The starting design was an antibody Fv that sat, mainly through its light-chain CDR-L1 and CDR-L2 loops, against a helix-turn-helix transcriptional regulator from Corynebacterium. The complexes were modelled, so every structure and binding outcome here is a prediction rather than a measurement.

Target: MSTTSDAVIPLPKAADLLGIGRSTAYVAVRKGKFPFPVIHIGSRIVVPVAPLLEALGLDKLPPLPEEEQEPVAA

Starting design: VH: EVQLLESGPGLVKPSQTLSLTCTVSGGSISSSSYGWSWIRQHPGKGLEWIGYIYYSGSTNYNPSLKSRVAMSVDTSKNQFSLTLSSVTAADTAVYYCARNKRKNTLFDIWGQGTLVTVSS VL: DIQMTQSPSSLSASVGDRVTIACRASQSVQLKLNWYQQKPGKAPKLLIYATRFLESGVPSRFSGSGSGTDFTLTISSVRPEDFATYFCQQSNSLPLTFGQGTKVDIK

Co-folded model of the target and the binder:
Amino acid sequence: MSTTSDAVIPLPKAADLLGIGRSTAYVAVRKGKFPFPVIHIGSRIVVPVAPLLEALGLDKLPPLPEEEQEPVAA
Amino acid sequence: EVQLLESGPGLVKPSQTLSLTCTVSGGSISSSSYGWSWIRQHPGKGLEWIGYIYYSGSTNYNPSLKSRVAMSVDTSKNQFSLTLSSVTAADTAVYYCARNKRKNTLFDIWGQGTLVTVSS
Amino acid sequence: DIQMTQSPSSLSASVGDRVTIACRASQSVQLKLNWYQQKPGKAPKLLIYATRFLESGVPSRFSGSGSGTDFTLTISSVRPEDFATYFCQQSNSLPLTFGQGTKVDIK
């Protein structure tokens, strides 16, 4: 589960940021080939943000390529 | 909108010193988020990073040019400058100033470039 | 110094073609690879940063991929305004270095 200042993100979100398929990311984790540290929380897999930021050379994670959708007001 | 503009002589004689100034408008040179770079492009060739300076005066230079390069910043004029000493024909290039991000040193804003020719 | 080598040095494409440009680093740059577009007589313009993220205002037909030493810029369907020279640049270590450029010409 993500929050506004997350120390970790879900594996699917990390895959989207890295530009790899989500299935490919899960397979890579299962085979021990995922290039970043992962943490298993039950069946969930999360990825620490700090190593991602260091590899990208960024201060914060960028938005996904399609821009995040604004919720429609109820 | 931040804009950068190079100024200085377009013709320099061999063995003299090339001097260029970049004027920053639409934003402040005094920024903890950015550095200020010089990059040159030789005719028909690629790009070469010369160095960057932060508003504090802290610099990093390309080792290939370090012995001949100096950069300075003048925060009161919102400008930063380049000198390159003992020039030869090999220093003929288009010189760009650019803004670089502090952490990931990429160049998100460029000046229009100024051609400097080193010729007798 | 990290050498950046682009291939091809030039290519010709028709409007609508898929264009792919490779950039290889002499040692790992992790994901710290940027792409620039330069039109004749103009300064380079930042296109993609950190391997795959589009700079503001860059059309979605541009995409980047890769990691470590091998990187790719792709234009999914080339438009007339895309005929330019493209440069990669690593920001992993000093001195900052650029690829030699890939010129994309209209066929």
């Amino acid at each position: 589960m993500s929050t506004t200042s997350d120390a970790v993100i879900p594996l699917p979100k990390a895959a989207d940021l890295l530009g790899i398929g989500r299935s490919t990311a899960y397979v890579a984790v299962r085979k021990g080939k995922f290039p970043f540290p992962v943490i298993h929380i039950g069946s969930r897999i999360v990825v620490p943000v700090a190593p991602l930021l260091e590899a990208l050379g960024l201060d914060k994670l960028p938005p996904l390529p399609e821009e995040e959708q604004e919720p429609v007001a109820a | 909108e931040v804009q950068l503009l190079e100024s200085g002589p377009g013709l320099v004689k061999p063995s003299q010193t090339l001097s260029l100034t970049c004027t920053v408008s639409g934003g402040s040179i005094s920024s903890s988020s950015y550095g200020w770079s010089w990059i040159r492009q030789h005719p028909g060739k690629g790009l070469e990073w010369i160095g960057y300076i932060y508003y504090s005066g802290s610099t990093n230079y390309n080792p290939s040019l370090k012995s001949r390069v100096a950069m300075s910043v003048d925060t009161s004029k919102n400008q930063f400058s380049l000198t390159l000493s003992s020039v030869t024909a090999a220093d003929t290039a288009v010189y760009y100033c650019a803004r670089n991000k502090r952490k990931n040193t990429l160049f998100d804003i460029w000046g229009q470039g100024t051609l400097v020719t080193v010729s007798s | 110094d990290i050498q950046m080598t682009q291939s091809p040095s030039s290519l010709s494409a028709s409007v609508g073609d898929r264009v792919t440009i490779a950039c290889r680093a002499s040692q790992s740059v992790q994901l710290k690879l940027n792409w620039y577009q330069q039109k004749p007589g103009k300064a380079p313009k930042l296109l993609i940063y950190a391997t795959r993220f589009l700079e503001s205002g860059v059309p979605s037909r541009f995409s980047g991929s890769g990691s470590g030493t091998d990187f790719t810029l792709t234009i999914s369907s080339v438009r007339p305004e895309d005929f330019a020279t493209y440069f990669c640049q690593q920001s992993n270590s000093l001195p900052l270095t650029f690829g030699q450029g890939t010129k994309v010409d209209i066929k």

Numbering runs sequentially along each chain. Light-chain residues 30 to 32 met the target's helical Glu54, Ala55 and Leu56, while heavy-chain Asn104 hydrogen-bonded to the following loop at Gly57. Light-chain Tyr49, Ala50, Arg52 and Phe53 extended the interface to target Leu58, Pro62 and a second helical patch around Asp16 and Leu17. Each step modified the parent, meaning the best design so far.

## Step 1: Light-chain L31G

Leu31, in CDR-L1, lay against target Ala55 and Leu56 and shared a backbone hydrogen bond with Ala55. L31G likely made a much poorer binder than the parent. No reliable pose emerged. Glycine probably stripped away nonpolar contact and loosened the loop.

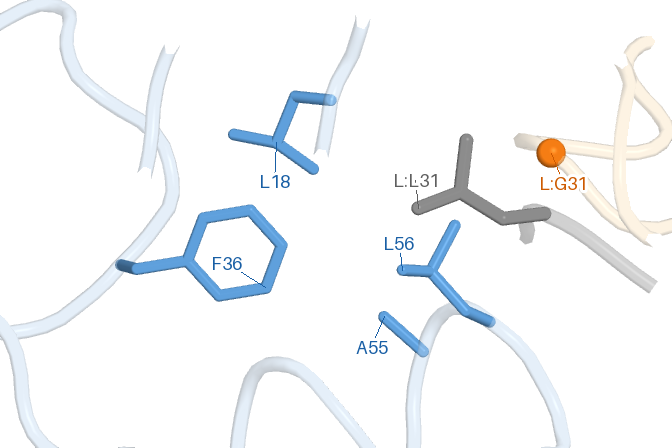
Light-chain L31G near target Leu18, Phe36, Ala55 and Leu56, with the old side chain gray, the new orange and target residues blue. In every panel, a dashed line is a polar contact in that particular model; a bond that most other predictions lack is treated as absent in the text.

## Step 2: Light-chain L31M, R52S, F53V

Alongside Leu31, two CDR-L2 residues changed: Arg52, which bonded to the target's Asp16 backbone and touched Gly19, and Phe53, which covered target Leu17 and Pro62. Introducing the three substitutions sharply decreased predicted affinity. The complex could not be modelled with confidence. Both CDR-L2 replacements shortened contacting side chains, but their separate effects were unknown.

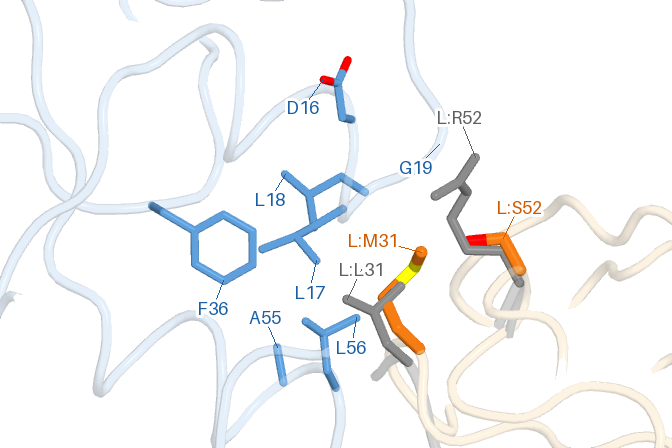
Light-chain L31M and R52S near target Asp16, Gly19, Ala55 and Leu56.

## Step 3: Light-chain Q30Y, L31M, F53Y

Gln30 and Leu31 both rested on target Ala55, and Phe53 on Leu17 and Pro62. The computed verdict on replacing all three was a large loss. Placement was again uncertain, leaving no contacts to show whether added bulk, methionine's flexibility or a new hydroxyl was responsible.

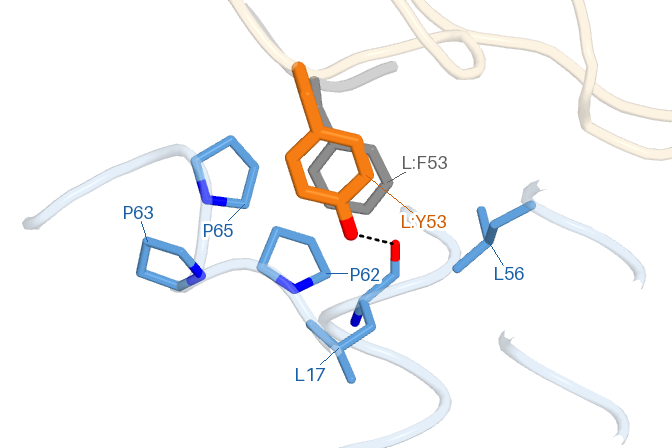
Light-chain F53Y near target Leu17, Pro62 and Pro65.

## Step 4: Light-chain K32R

Lys32 hydrogen-bonded to the target's Glu54 backbone and lay along Ala55, Leu56 and Gly57. With K32R, the modelled hold on the target loosened. Arginine kept the hydrogen bond and Gly57 contact and added a salt bridge to Glu54, but left Ala55 and Leu56. Lysine's snug fit apparently mattered more than the charge pair.

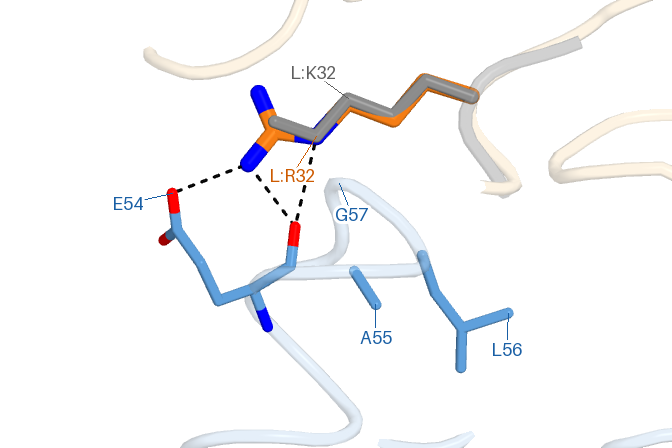
Light-chain K32R near target Glu54, Ala55, Leu56 and Gly57.

## Step 5: Light-chain L31F, K32G, R52K

Leu31 and Lys32 gripped the target from Glu54 to Gly57, while Arg52 reached Asp16 and Gly19. For this variant, predicted binding deteriorated greatly. No dependable pose was found. Removing lysine's side chain or shortening arginine's reach could have masked whatever phenylalanine contributed.

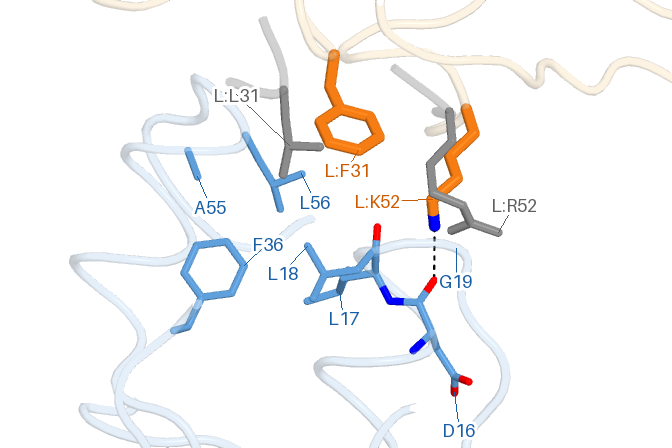
Light-chain R52K and L31F near target Asp16, Gly19, Phe36 and Leu56.

## Step 6: Light-chain L31Y

Leu31 touched only Ala55 and Leu56 of the target. In the model, L31Y appeared to boost binding. Tyrosine preserved those contacts and the backbone hydrogen bond while also reaching target Leu18 and Phe36. Its ring probably covered this hydrophobic patch more fully. L31Y was carried forward.

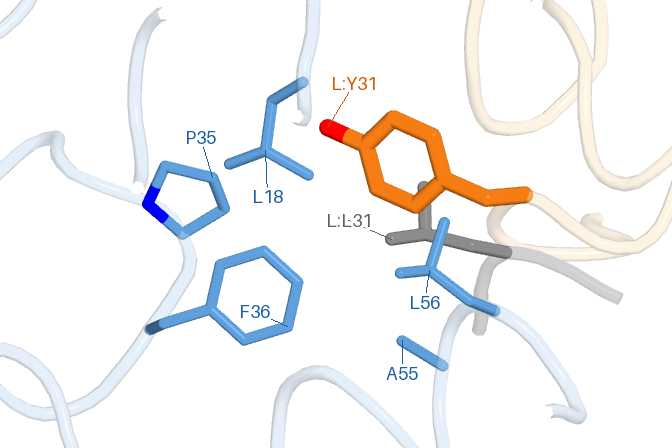
Light-chain L31Y near target Leu18, Phe36, Ala55 and Leu56.

## Step 7: Heavy-chain S32G, S56D; light-chain L54Q

Heavy-chain Ser32 (CDR-H1), heavy-chain Ser56 (CDR-H2) and light-chain Leu54 (CDR-L2) made no steady contact with the target. Their joint replacement likely gave a better binder than the parent.

Gln54 settled against target Pro65 and hydrogen-bonded to the Glu66 backbone, which leucine's side chain could not do. Light-chain framework residues joined in, Ser60 touching target Glu66 and Ser76 bonding to Glu68. The heavy-chain replacements stayed out of contact. Engaging this acidic loop plausibly helped, although no substitution was tested alone. All three were kept.

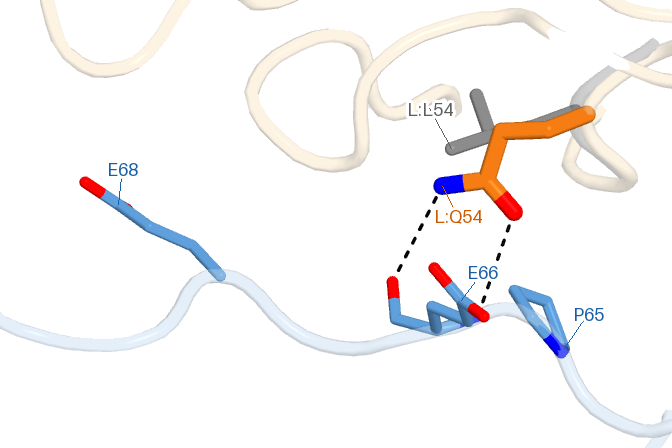
Light-chain L54Q near target Pro65, Glu66 and Glu68.

## Step 8: Heavy-chain N104S; light-chain Y31R, F53L

Asn104, in CDR-H3, touched target Gly57; Tyr31 covered the hydrophobic patch; and Phe53 met target Leu17, Pro62 and Pro65. Introducing these substitutions greatly lowered expected affinity. The binder had no trustworthy placement. Losing two aromatic rings and putting a charge against nonpolar residues were plausible causes.

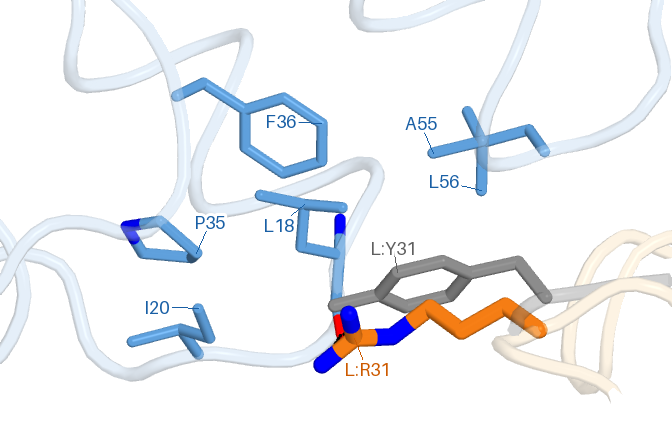
Light-chain Y31R near target Leu18, Phe36, Ala55 and Leu56.

## Step 9: Heavy-chain G32S; light-chain Y31L, Q54L

Three positions reverted to their starting residues. Gly32 had no steady contact, Tyr31 reached target Leu18 and Phe36, and Gln54 held Pro65 and Glu66. The predicted verdict was a heavy loss.

Leu31 retained only target Ala55 and Leu56, and neither Leu54 nor Ser32 engaged. Heavy-chain Lys103 also lost target Leu58, while light-chain Arg52 lost its bond to Leu17 and Phe53 lost Pro65. The reversions seemed to weaken neighbouring contacts too.

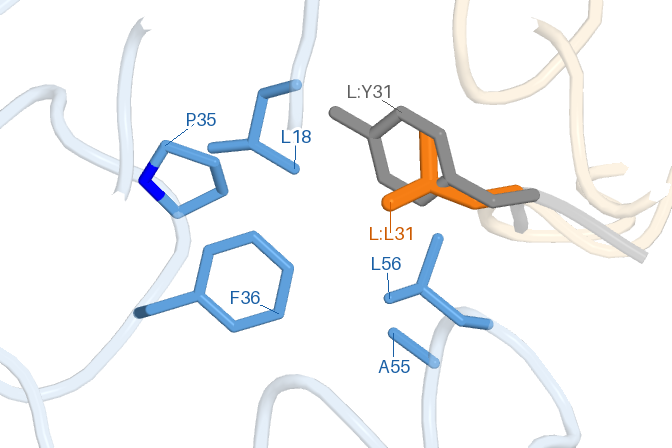
Light-chain Y31L near target Leu18, Phe36, Ala55 and Leu56.

## Step 10: Light-chain Y31L, K32N, R52S

Tyr31 and Lys32 clasped the target around Ala55, and Arg52 bonded to the backbones of Asp16 and Leu17. With these substitutions, the computed hold loosened markedly. No convincing pose remained. Shortening three side chains probably undermined both helical contact sites at once.

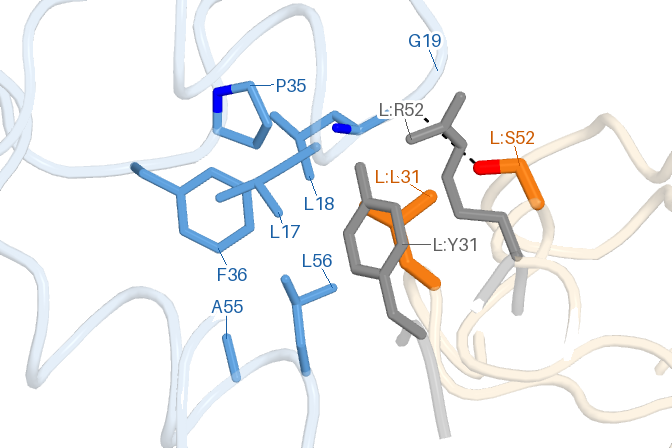
Light-chain Y31L and R52S near target Leu17, Leu18, Phe36 and Leu56.

## Step 11: Light-chain R52L

Besides its two hydrogen bonds, Arg52 rested against target Gly19 and Pro65. For the R52L variant, predicted binding deteriorated severely, and the pose became uncertain. Leucine's side chain cannot donate hydrogen bonds to backbone carbonyls. Arginine's long reach and multiple donors therefore seemed important, consistent with the losses in variants carrying serine or lysine here.

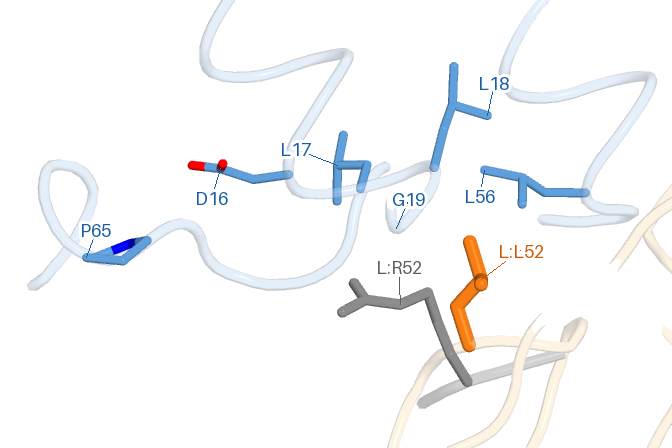
Light-chain R52L near target Asp16, Leu17, Gly19 and Pro65.

## Step 12: Light-chain Y31L, Q54L

Tyr31 spanned the hydrophobic patch, and Gln54 met target Pro65 and Glu66. Reverting both appeared to compromise modelled binding. Contacts with target Leu18, Phe36 and Glu66 fell away, along with some at Pro65 and Leu58, and a new salt bridge from light-chain Lys32 to target Glu54 evidently did not compensate.

The loss was milder than in step 9, which differed only by heavy-chain G32S. That hinted at a benefit from glycine, though no direct contact explained it.

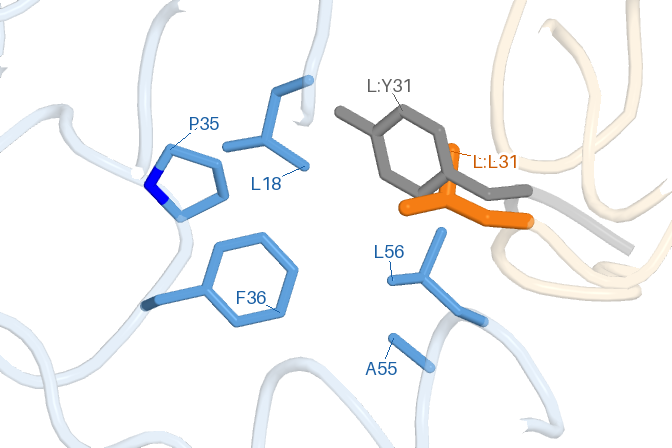
Light-chain Y31L beside target Leu18, Pro35, Phe36 and Leu56.

## Step 13: Heavy-chain K103R; light-chain Y31W, K32R

Lys103, in CDR-H3, lay on target Leu58 and Asp59, while Tyr31 and Lys32 flanked Ala55. This variant was likely a poorer binder than the parent.

Trp31 covered the same residues as tyrosine but lacked the backbone hydrogen bond. Arg103 and Arg32 formed salt bridges with target Asp59 and Glu54, respectively, yet both gave up packing. As in step 4, charge pairs seemed a poor trade for fit, though the effects were not separated here.

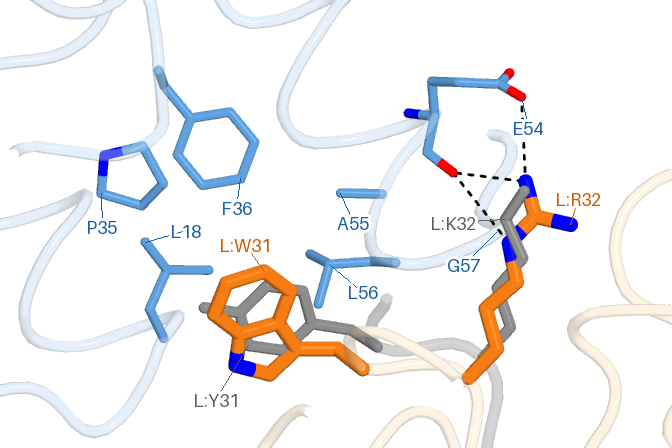
Light-chain Y31W and K32R near target Leu18, Phe36, Glu54 and Gly57.

## Step 14: Light-chain A50W

Ala50, in CDR-L2, nestled against target Leu56 and Leu58. Introducing A50W decreased predicted affinity drastically. No credible pose was obtained, and the likeliest explanation was that a space suited to a methyl group could not accept an indole ring.

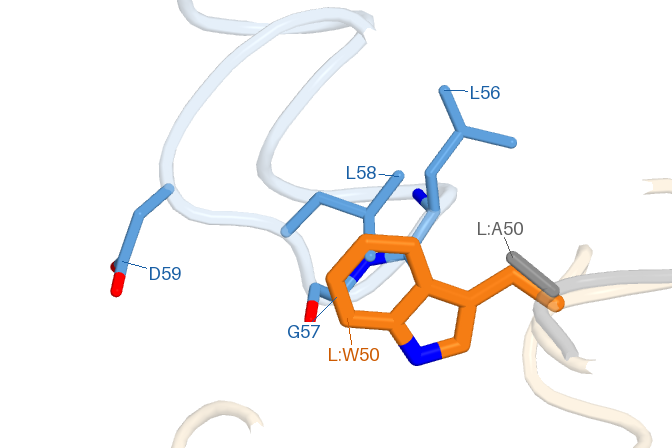
Light-chain A50W, overlaid on the parent's pose, near target Leu56 and Leu58.

## Step 15: Heavy-chain K103Y

Lys103 ran alongside target Leu58 and Asp59. The computed verdict on K103Y was a loss. Tyrosine touched only Asp59; light-chain Gln54 also released target Pro65 and Glu66, and light-chain Arg52 lost its bond to Leu17. Like arginine, tyrosine missed Leu58, suggesting that lysine's slender chain fitted better.

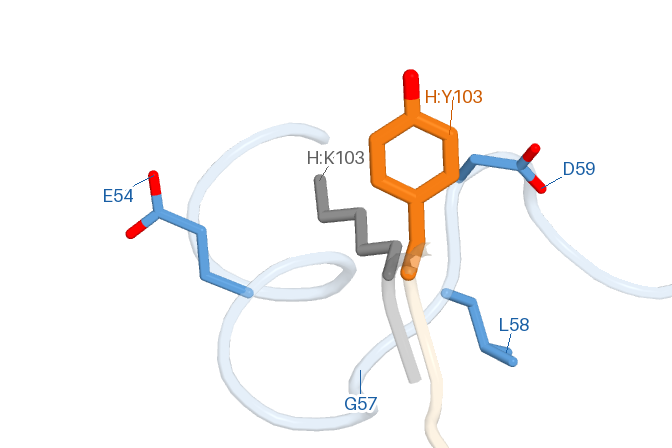
Heavy-chain K103Y near target Gly57, Leu58 and Asp59.

## Step 16: Heavy-chain N104S, T105R

In the parent, Asn104 touched target Gly57, and neighbouring Thr105 had no steady contact. With both substitutions, the predicted hold tightened. Ser104 made a backbone-to-backbone hydrogen bond with Gly57, as Asn104 had in the starting design, while Arg105 stayed out of contact. A better-seated loop or general attraction to the acidic target might have helped, but neither substitution could be credited alone. Both were carried forward.

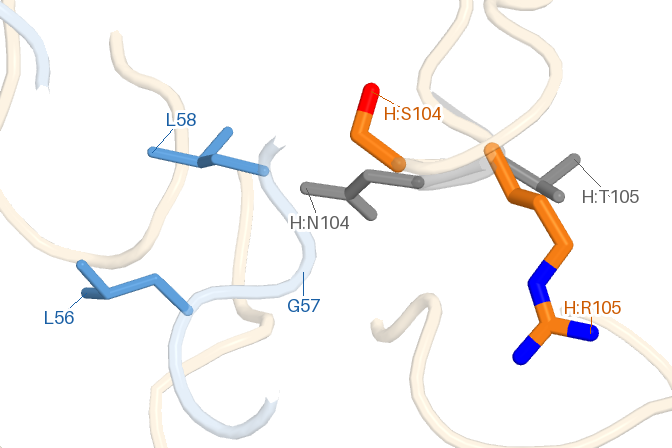
Heavy-chain N104S and T105R near target Leu56, Gly57 and Leu58.

## Step 17: Light-chain Y49V

Tyr49, a framework residue beside CDR-L2, bridged target Leu58 and Pro62. For the Y49V variant, expected binding deteriorated sharply. The pose shifted, with valine touching Gly57 and Leu58 but missing Pro62. Heavy-chain Lys101 gained contacts with target Gly57 and Asp59, while heavy-chain Lys103 left Gly57 and Leu58 and light-chain Gln30 left Ala55. The ring had probably helped set the binder's orientation.

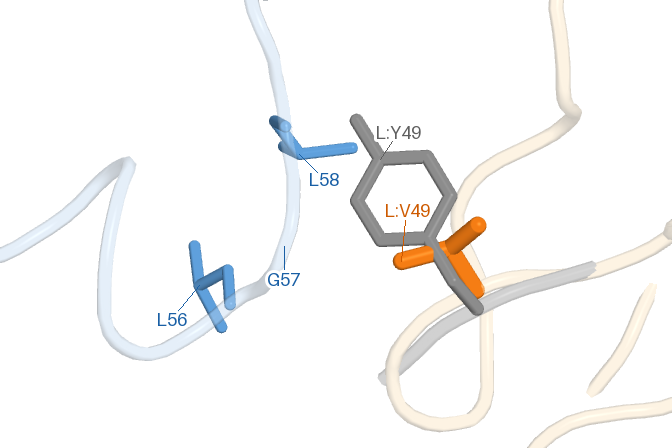
Light-chain Y49V near target Leu56, Gly57 and Leu58, with the parent overlaid on the variant's pose.

## The best design and what the target favored

The best design came from step 16 and was predicted to bind far better than the start, with a confidently modelled interface. It carried light-chain L31Y and L54Q and heavy-chain S32G, S56D, N104S and T105R.

Final design: VH: EVQLLESGPGLVKPSQTLSLTCTVSGGSISSGSYGWSWIRQHPGKGLEWIGYIYYDGSTNYNPSLKSRVAMSVDTSKNQFSLTLSSVTAADTAVYYCARNKRKSRLFDIWGQGTLVTVSS VL: DIQMTQSPSSLSASVGDRVTIACRASQSVQYKLNWYQQKPGKAPKLLIYATRFQESGVPSRFSGSGSGTDFTLTISSVRPEDFATYFCQQSNSLPLTFGQGTKVDIK

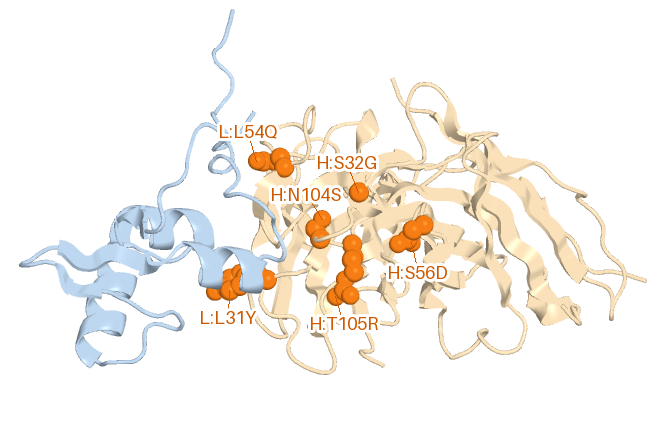
The final complex, with the target pale blue, the binder pale orange and side chains differing from the start as orange spheres.

The predictions favored close packing combined with hydrogen bonds to the target's backbone. On the light chain, that meant tyrosine at 31 over target Leu18, Phe36, Ala55 and Leu56, lysine at 32 along Glu54 to Gly57, and arginine at 52 for the Asp16 and Leu17 backbones. Small Ala50 belonged beside aromatic Tyr49, both against target Leu58. Phe53 and polar Gln54, less firmly supported because they changed only in combinations, engaged the target's loop from Pro62 to Glu66. On the heavy chain, the predictions favored lysine at 103 along target Gly57 to Asp59, followed by the Ser104 and Arg105 pair.

They disfavored shrinking light-chain 31 or 49, crowding 50, removing the hydrogen-bond donors at 52, and trading a well-fitted lysine for a salt bridge.